# Substitutions in a minibinder directed at a bacterial OsmC family protein

The starting design is a 77-residue minibinder with an N-terminal helix followed by β-strands. Its target is a bacterial OsmC family protein, possibly a single domain of it, and modelling cannot place the design on that surface with confidence. All structures and effects on binding described here are computed rather than measured.

Target sequence: HGLLTISSDPEQGYRPVELFVSSLAGCSGTLLKNLLHKKRITYSSLSLEVHITRDKTRANRITSLDFESYVDGSMTEKQRLSLATLVIENCGMIQSVIDTIAITFTIHSTHER

Starting design: SSKEKALLLLAKFAAAAIVQQLAENGDKDYEMSFTFSEDGNSITLTIEAKNGDFKITVTIRIDDDGDMSIKMDIEQN

Folding the sequences together gives this model.
Amino acid sequence: HGLLTISSDPEQGYRPVELFVSSLAGCSGTLLKNLLHKKRITYSSLSLEVHITRDKTRANRITSLDFESYVDGSMTEKQRLSLATLVIENCGMIQSVIDTIAITFTIHSTHER
Amino acid sequence: SSKEKALLLLAKFAAAAIVQQLAENGDKDYEMSFTFSEDGNSITLTIEAKNGDFKITVTIRIDDDGDMSIKMDIEQN
């Protein structure tokens, strides 16, 4: 086993914010996969990108995380909005920071009904 | 290298979150692997169901300026 090195200098290790964002992406993307399955929405592929906004005047804190998901499947606007809300409401990591970081989750589909 | 160690730990954090969500959905039988790009600036985490039902790929890149990007792709069969 080894020691975890955390540093603001990328030469010395990784920054805590990157670990945080990596965990959120894994959690929320896989949750969306599970929700699509539970709702029996057919899709062939799903991608997720996370865009980070930081405030250099306030210790480089994260001010927003904007999740963009692209689903190769057929969904109505109501389905996309409902799924996005469910991801935000049911991802514990998102809920832990929802009051301090502006979070959006947007789902795009290749075929609208 | 230092960047490779950082990429691996970032991918492991993503992997832990994915594994937890898969377990909550009852998905148990998958294989996991990590692959570094040839330029050393990215890592790919691959989680693939043994029955072929899904494949999850997470690509994490740290560019020469130290900026991170992450993209997750899921294929569903």

Each design is made from, and compared with, the best so far, called the incumbent. Substitutions always refer to the binder.

## 1. p.Asp67Asn and p.Ile74Thr

With p.Asp67Asn and p.Ile74Thr, both in strand 4, the design is predicted to bind worse than the start. The first removes a negative charge, and the second makes a hydrophobic side chain smaller and more polar. Neither design has a reliable placement, so contacts cannot explain the result or apportion it.

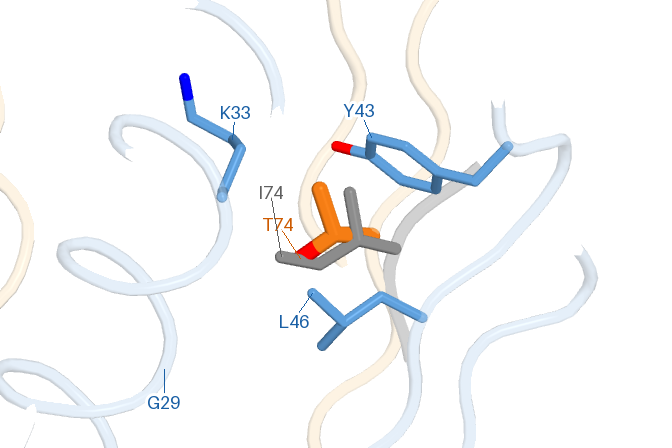
Close-up of p.Ile74Thr with target Gly29, Lys33, Tyr43 and Leu46, showing the old side chain in gray, the new one in orange and target residues in blue. Dashes in these pictures mark polar contacts in a single prediction; the description keeps to bonds found in a majority of the models.

## 2. p.Ala14Met

The helix substitution p.Ala14Met gives a predicted loss. A long, flexible side chain replaces a methyl group and may need more room than is available, but the binding mode is uncertain both before and after. The starting design remains the incumbent.

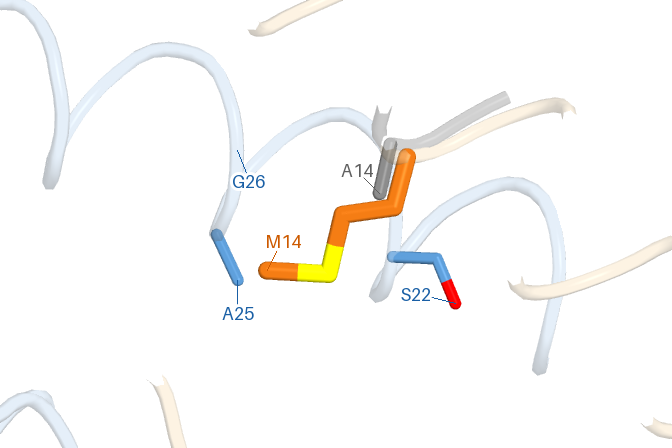
Position of p.Ala14Met relative to target Ser22, Ala25 and Gly26.

## 3. p.Gln76Glu

Near the end of strand 4, p.Gln76Glu leaves predicted binding about the same. The model does now settle on an interface: Glu76 forms a salt bridge with target Lys33, packs against and hydrogen-bonds to target Tyr43, and pairs its backbone with target Ser44. These plausible contacts bring no clear advantage, and the substitution is not kept.

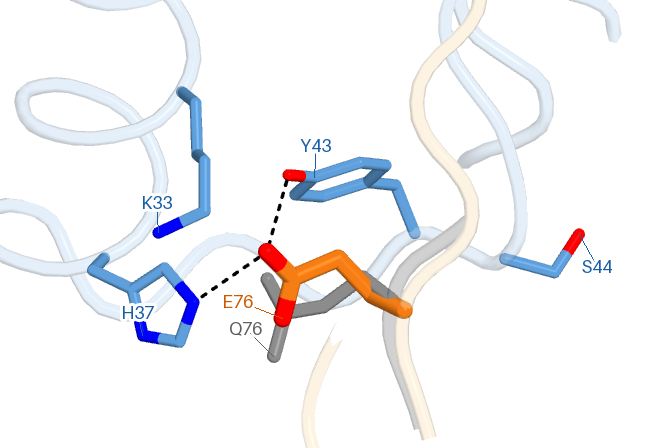
Close-up of p.Gln76Glu with target Lys33, His37, Tyr43 and Ser44.

## 4. p.Lys5Glu and p.Asp73Leu

Combining p.Lys5Glu in the helix with p.Asp73Leu in strand 4 yields a design that outperforms the incumbent in silico. It has a defined placement, in which Glu5 only grazes target Tyr14 and Leu73 lies against Ser47 on a target strand. Leucine favors β-structure more than aspartate does and may steady strand 4, although neither substitution is tested alone. Both are carried forward.

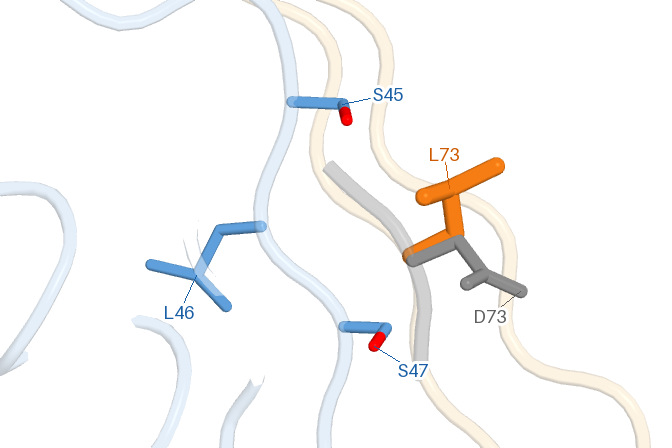
View of p.Asp73Leu beside target Ser45, Leu46 and Ser47.

## 5. p.Leu22His

The design carrying p.Leu22His is expected to be a much weaker binder than the new incumbent. Leu22, in the helix, rests on target Thr30, whereas with histidine the binder can no longer be placed reliably. A rigid, polar ring is probably a poor replacement for aliphatic packing against the threonine.

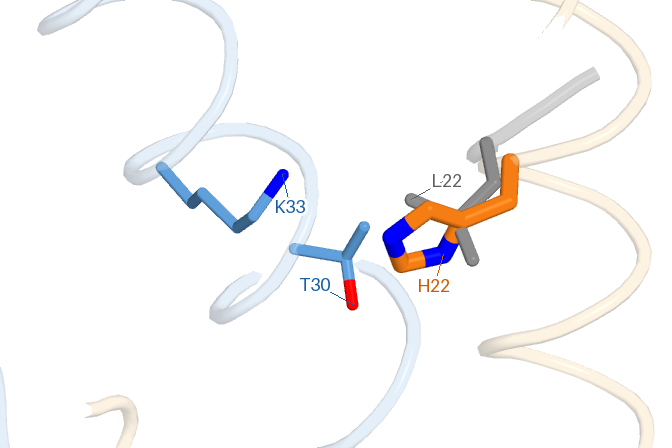
Close-up of p.Leu22His with target Thr30 and Lys33.

## 6. p.Gln21Tyr and p.Leu22Tyr

Together, the helix substitutions p.Gln21Tyr and p.Leu22Tyr produce a large predicted loss. In the incumbent, both positions touch target Thr30, and Gln21 also contacts target Leu31 and makes a backbone hydrogen bond to target Asn34. With the tyrosines, no dependable arrangement emerges. Both rings tried at position 22 accompany large losses, suggesting a preference for leucine's shape, but the effect of Tyr21 cannot be separated.

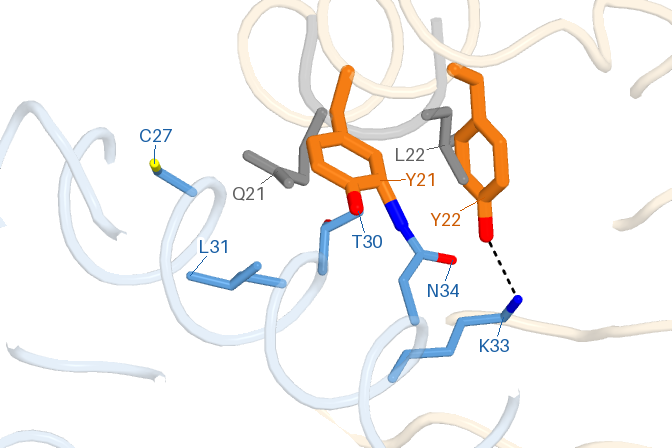
View of p.Gln21Tyr and p.Leu22Tyr with target Cys27, Thr30, Leu31, Lys33 and Asn34.

## 7. p.Ile74Phe

With p.Ile74Phe, the design underperforms in silico. Ile74 packs against target Lys33 and Leu46 and hydrogen-bonds to the latter backbone to backbone, joining strand 4 to a target strand. Phenylalanine leaves the placement unresolved. Hydrophobicity alone appears insufficient here, and isoleucine's compact, β-branched shape may matter too.

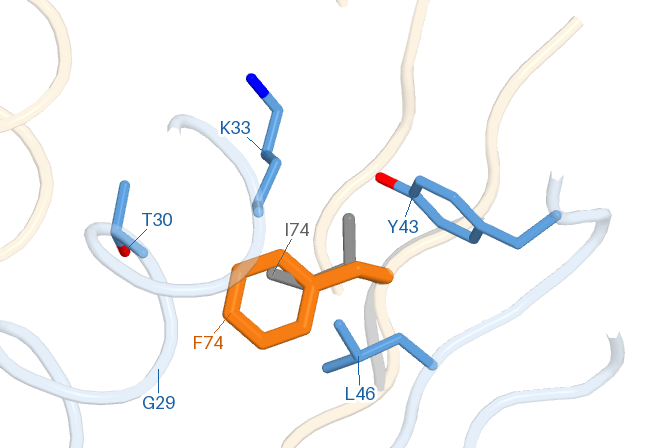
Close-up of p.Ile74Phe with target Gly29, Thr30, Lys33, Tyr43 and Leu46.

## 8. p.Ala17Leu

After p.Ala17Leu, the design is predicted to bind worse. Ala17 sits against Ser23, Gly26 and Cys27 of a target helix, where the glycine allows a close approach. The leucine variant has no trustworthy binding mode, plausibly because the larger side chain holds the two helices apart.

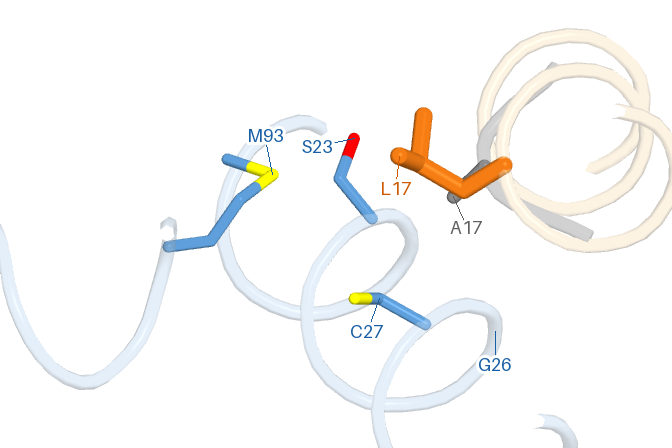
Position of p.Ala17Leu relative to target Ser23, Gly26, Cys27 and Met93.

## 9. p.Ser2Asp

At the start of the helix, p.Ser2Asp makes essentially no predicted difference. Ser2 hydrogen-bonds to the backbone of Glu11 in a target loop, whereas Asp2 has no persistent partner. Elsewhere, binder Ile70 gains contact with target Val50. The peripheral hydrogen bond seems dispensable, and the incumbent stands.

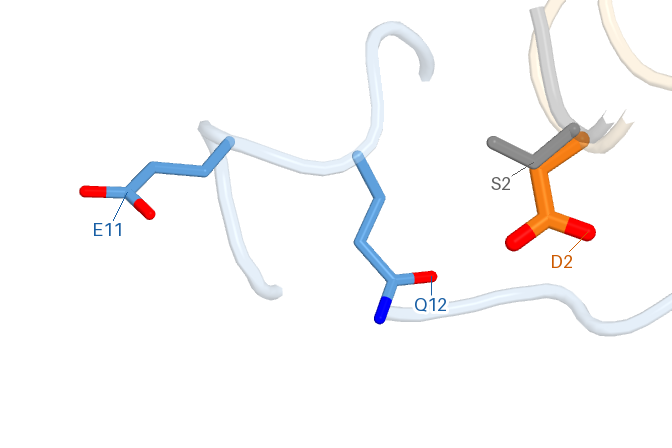
Close-up of p.Ser2Asp with target Glu11 and Gln12.

## 10. p.Phe13Leu and p.Leu73Glu

The pair p.Phe13Leu and p.Leu73Glu is expected to make a weaker binder. In the incumbent, Phe13 in the helix covers target Leu19 and Leu73 in strand 4 touches target Ser47; the variant cannot be positioned with confidence. Shrinking the aromatic side chain or returning an acid to position 73 could each weaken nonpolar packing, and either or both may be responsible.

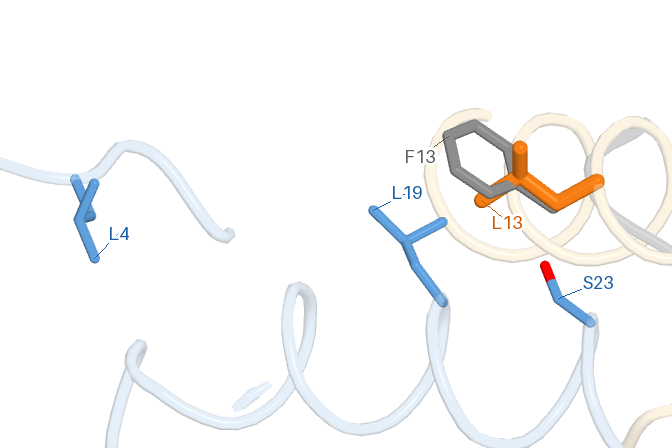
View of p.Phe13Leu with target Leu4, Leu19 and Ser23.

## 11. p.Leu10Met

The helix substitution p.Leu10Met brings a large predicted gain. Methionine contacts the same target residues as leucine, Glu18 and Leu19, while binder Gly66 gains a backbone hydrogen bond to target Arg15. The unbranched, flexible side chain may let the binder seat more closely, though these similar contacts do not fully explain so large an effect. This design becomes the incumbent.

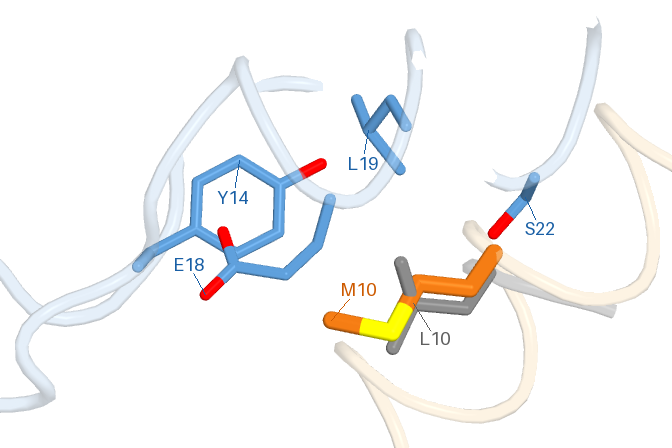
Close-up of p.Leu10Met with target Tyr14, Glu18, Leu19 and Ser22.

## 12. p.Ala6Gly and p.Ile74Pro

Carrying p.Ala6Gly and p.Ile74Pro, the design underperforms by a wide margin in silico. Ala6 had touched target Tyr14, and Ile74 had packed on target Lys33 and Leu46 while pairing with the Leu46 backbone. The placement now becomes uncertain. Glycine tends to destabilize helices, and proline lacks the amide hydrogen used in strand pairing, so both are plausible causes.

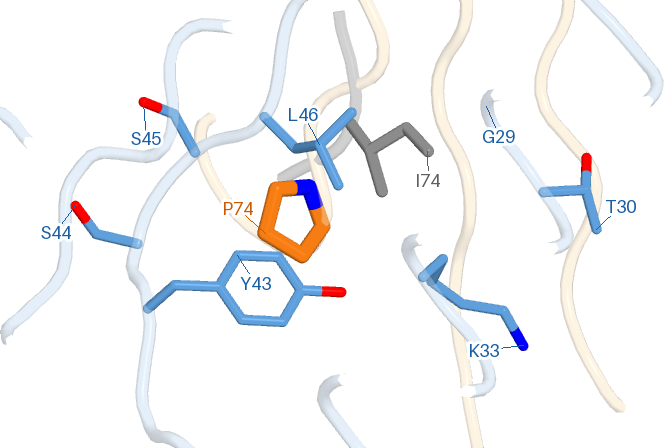
View of p.Ile74Pro with target Gly29, Thr30, Lys33, Tyr43, Ser44, Ser45 and Leu46.

## 13. p.Met68Phe

With p.Met68Phe in strand 4, the design is predicted to bind better. Met68 touches only target Glu18, whereas phenylalanine also reaches target Val21 and Ile52. The ring appears to cover a hydrophobic patch between the target's helix and strand, outweighing the loss of packing between binder Met72 and target Leu48. The substitution joins the incumbent.

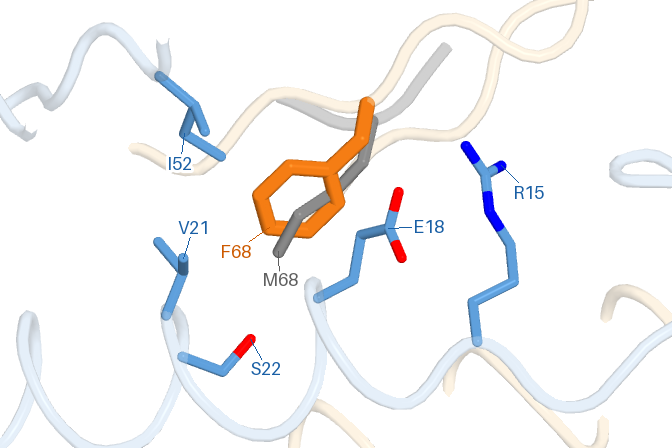
Close-up of p.Met68Phe with target Arg15, Glu18, Val21, Ser22 and Ile52.

## 14. p.Lys71Leu

Predicted binding is about level after p.Lys71Leu, also in strand 4. Lys71 both packs against target Glu49 and forms a salt bridge with it. Leucine retains only the packing, while binder Ser2 picks up a hydrogen bond to the backbone of target Glu11. The charge pair may contribute little on balance, as is common near solvent. The incumbent keeps Lys71.

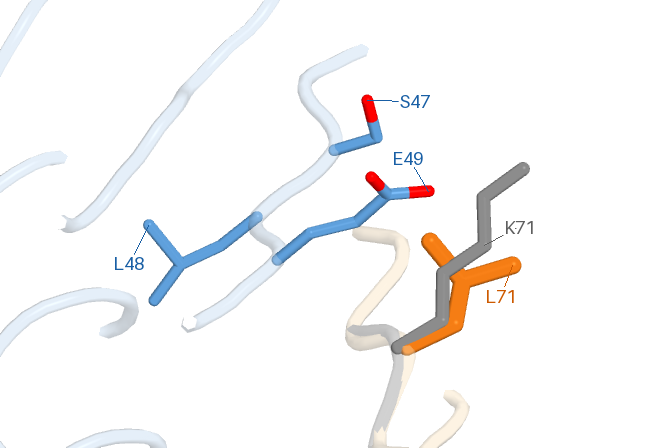
Position of p.Lys71Leu relative to target Ser47, Leu48 and Glu49.

## 15. p.Ala14Met

Introduced into the present incumbent, p.Ala14Met causes a large predicted loss. Ala14 touches target Ser22, and methionine extends to target Ala25 and Gly26 as well. Binder Ile70 and Met72 also gain packing on target Val21 and Leu48, respectively. The added contacts do not themselves explain the loss, but together with design 2 the result suggests that methionine crowds a closely fitted helical face.

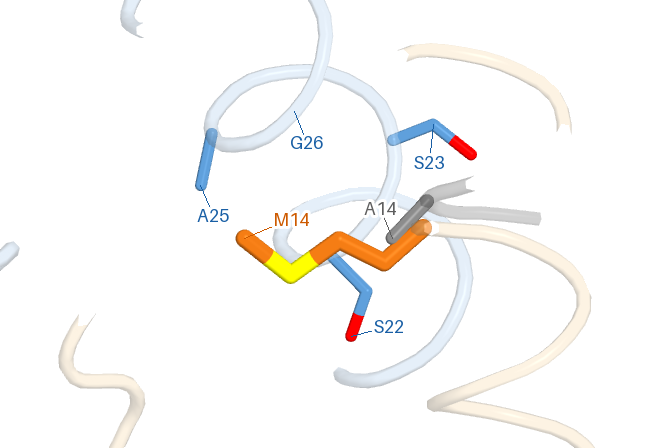
Close-up of p.Ala14Met with target Ser22, Ser23, Ala25 and Gly26.

## 16. p.Phe68Arg

The design with p.Phe68Arg is expected to be a far weaker binder. Arginine keeps the packing on target Glu18, adds a salt bridge to it and hydrogen-bonds to the backbone of target Gly13; binder Asn25 also gains a hydrogen bond to target Asn34. However, Arg68 abandons target Val21 and Ile52 and brings positive charge close to target Arg15. The polar gains apparently cannot repay the lost hydrophobic cover and likely repulsion. Phe68 is retained.

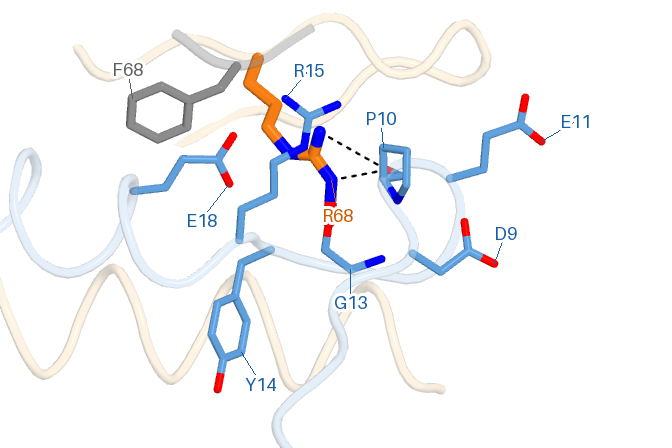
View of p.Phe68Arg with target Asp9, Pro10, Glu11, Gly13, Tyr14, Arg15 and Glu18.

## The resulting design and what the target favors

The best design overall is design 13, which carries p.Lys5Glu, p.Leu10Met, p.Met68Phe and p.Asp73Leu. It has a confidently modelled interface and is predicted to bind far better than the start.

Final design: SSKEEALLLMAKFAAAAIVQQLAENGDKDYEMSFTFSEDGNSITLTIEAKNGDFKITVTIRIDDDGDFSIKMLIEQN

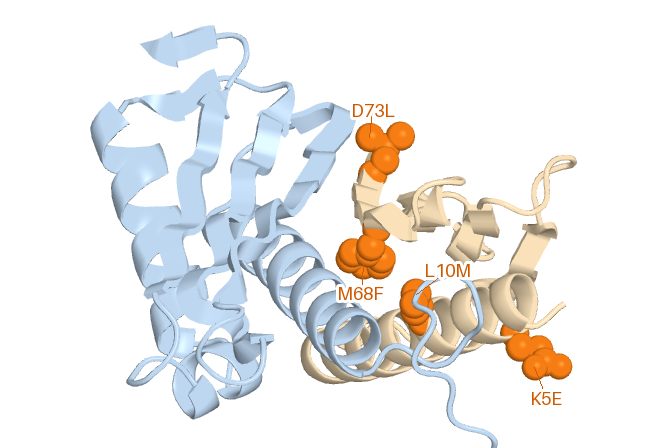
The whole final complex, with the target in pale blue, the binder in pale orange and side chains that differ from the start as orange spheres.

The predictions favor a binder that lays its helix along a target helix and pairs strand 4 with a target strand. On the binder helix, they favor flexible Met10 against target Arg15, Glu18 and Leu19, small alanines at 14 and 17 facing the target stretch from Ser22 to Cys27, and aliphatic Leu22 on target Thr30. Binder Phe13 and Gln21 also contribute contacts, but are varied only alongside other substitutions.

On strand 4, the modelled interface rests on backbone hydrogen bonds from Met72, Ile74 and Gln76 to target Leu48, Leu46 and Ser44, respectively. The favored side chains are aromatic Phe68 over target Val21 and Ile52, and branched, hydrophobic Ile74 against target Lys33 and Leu46. Leu73 is favored more tentatively, since it enters together with Glu5. Positions 2, 71 and 76 tolerate the replacements tried.

The predictions argue against bulk at 14 and 17, rings at 22, arginine at 68, and phenylalanine or, probably, proline at 74. Overall, they favor well-fitted nonpolar side chains and intact strand pairing over additional salt bridges.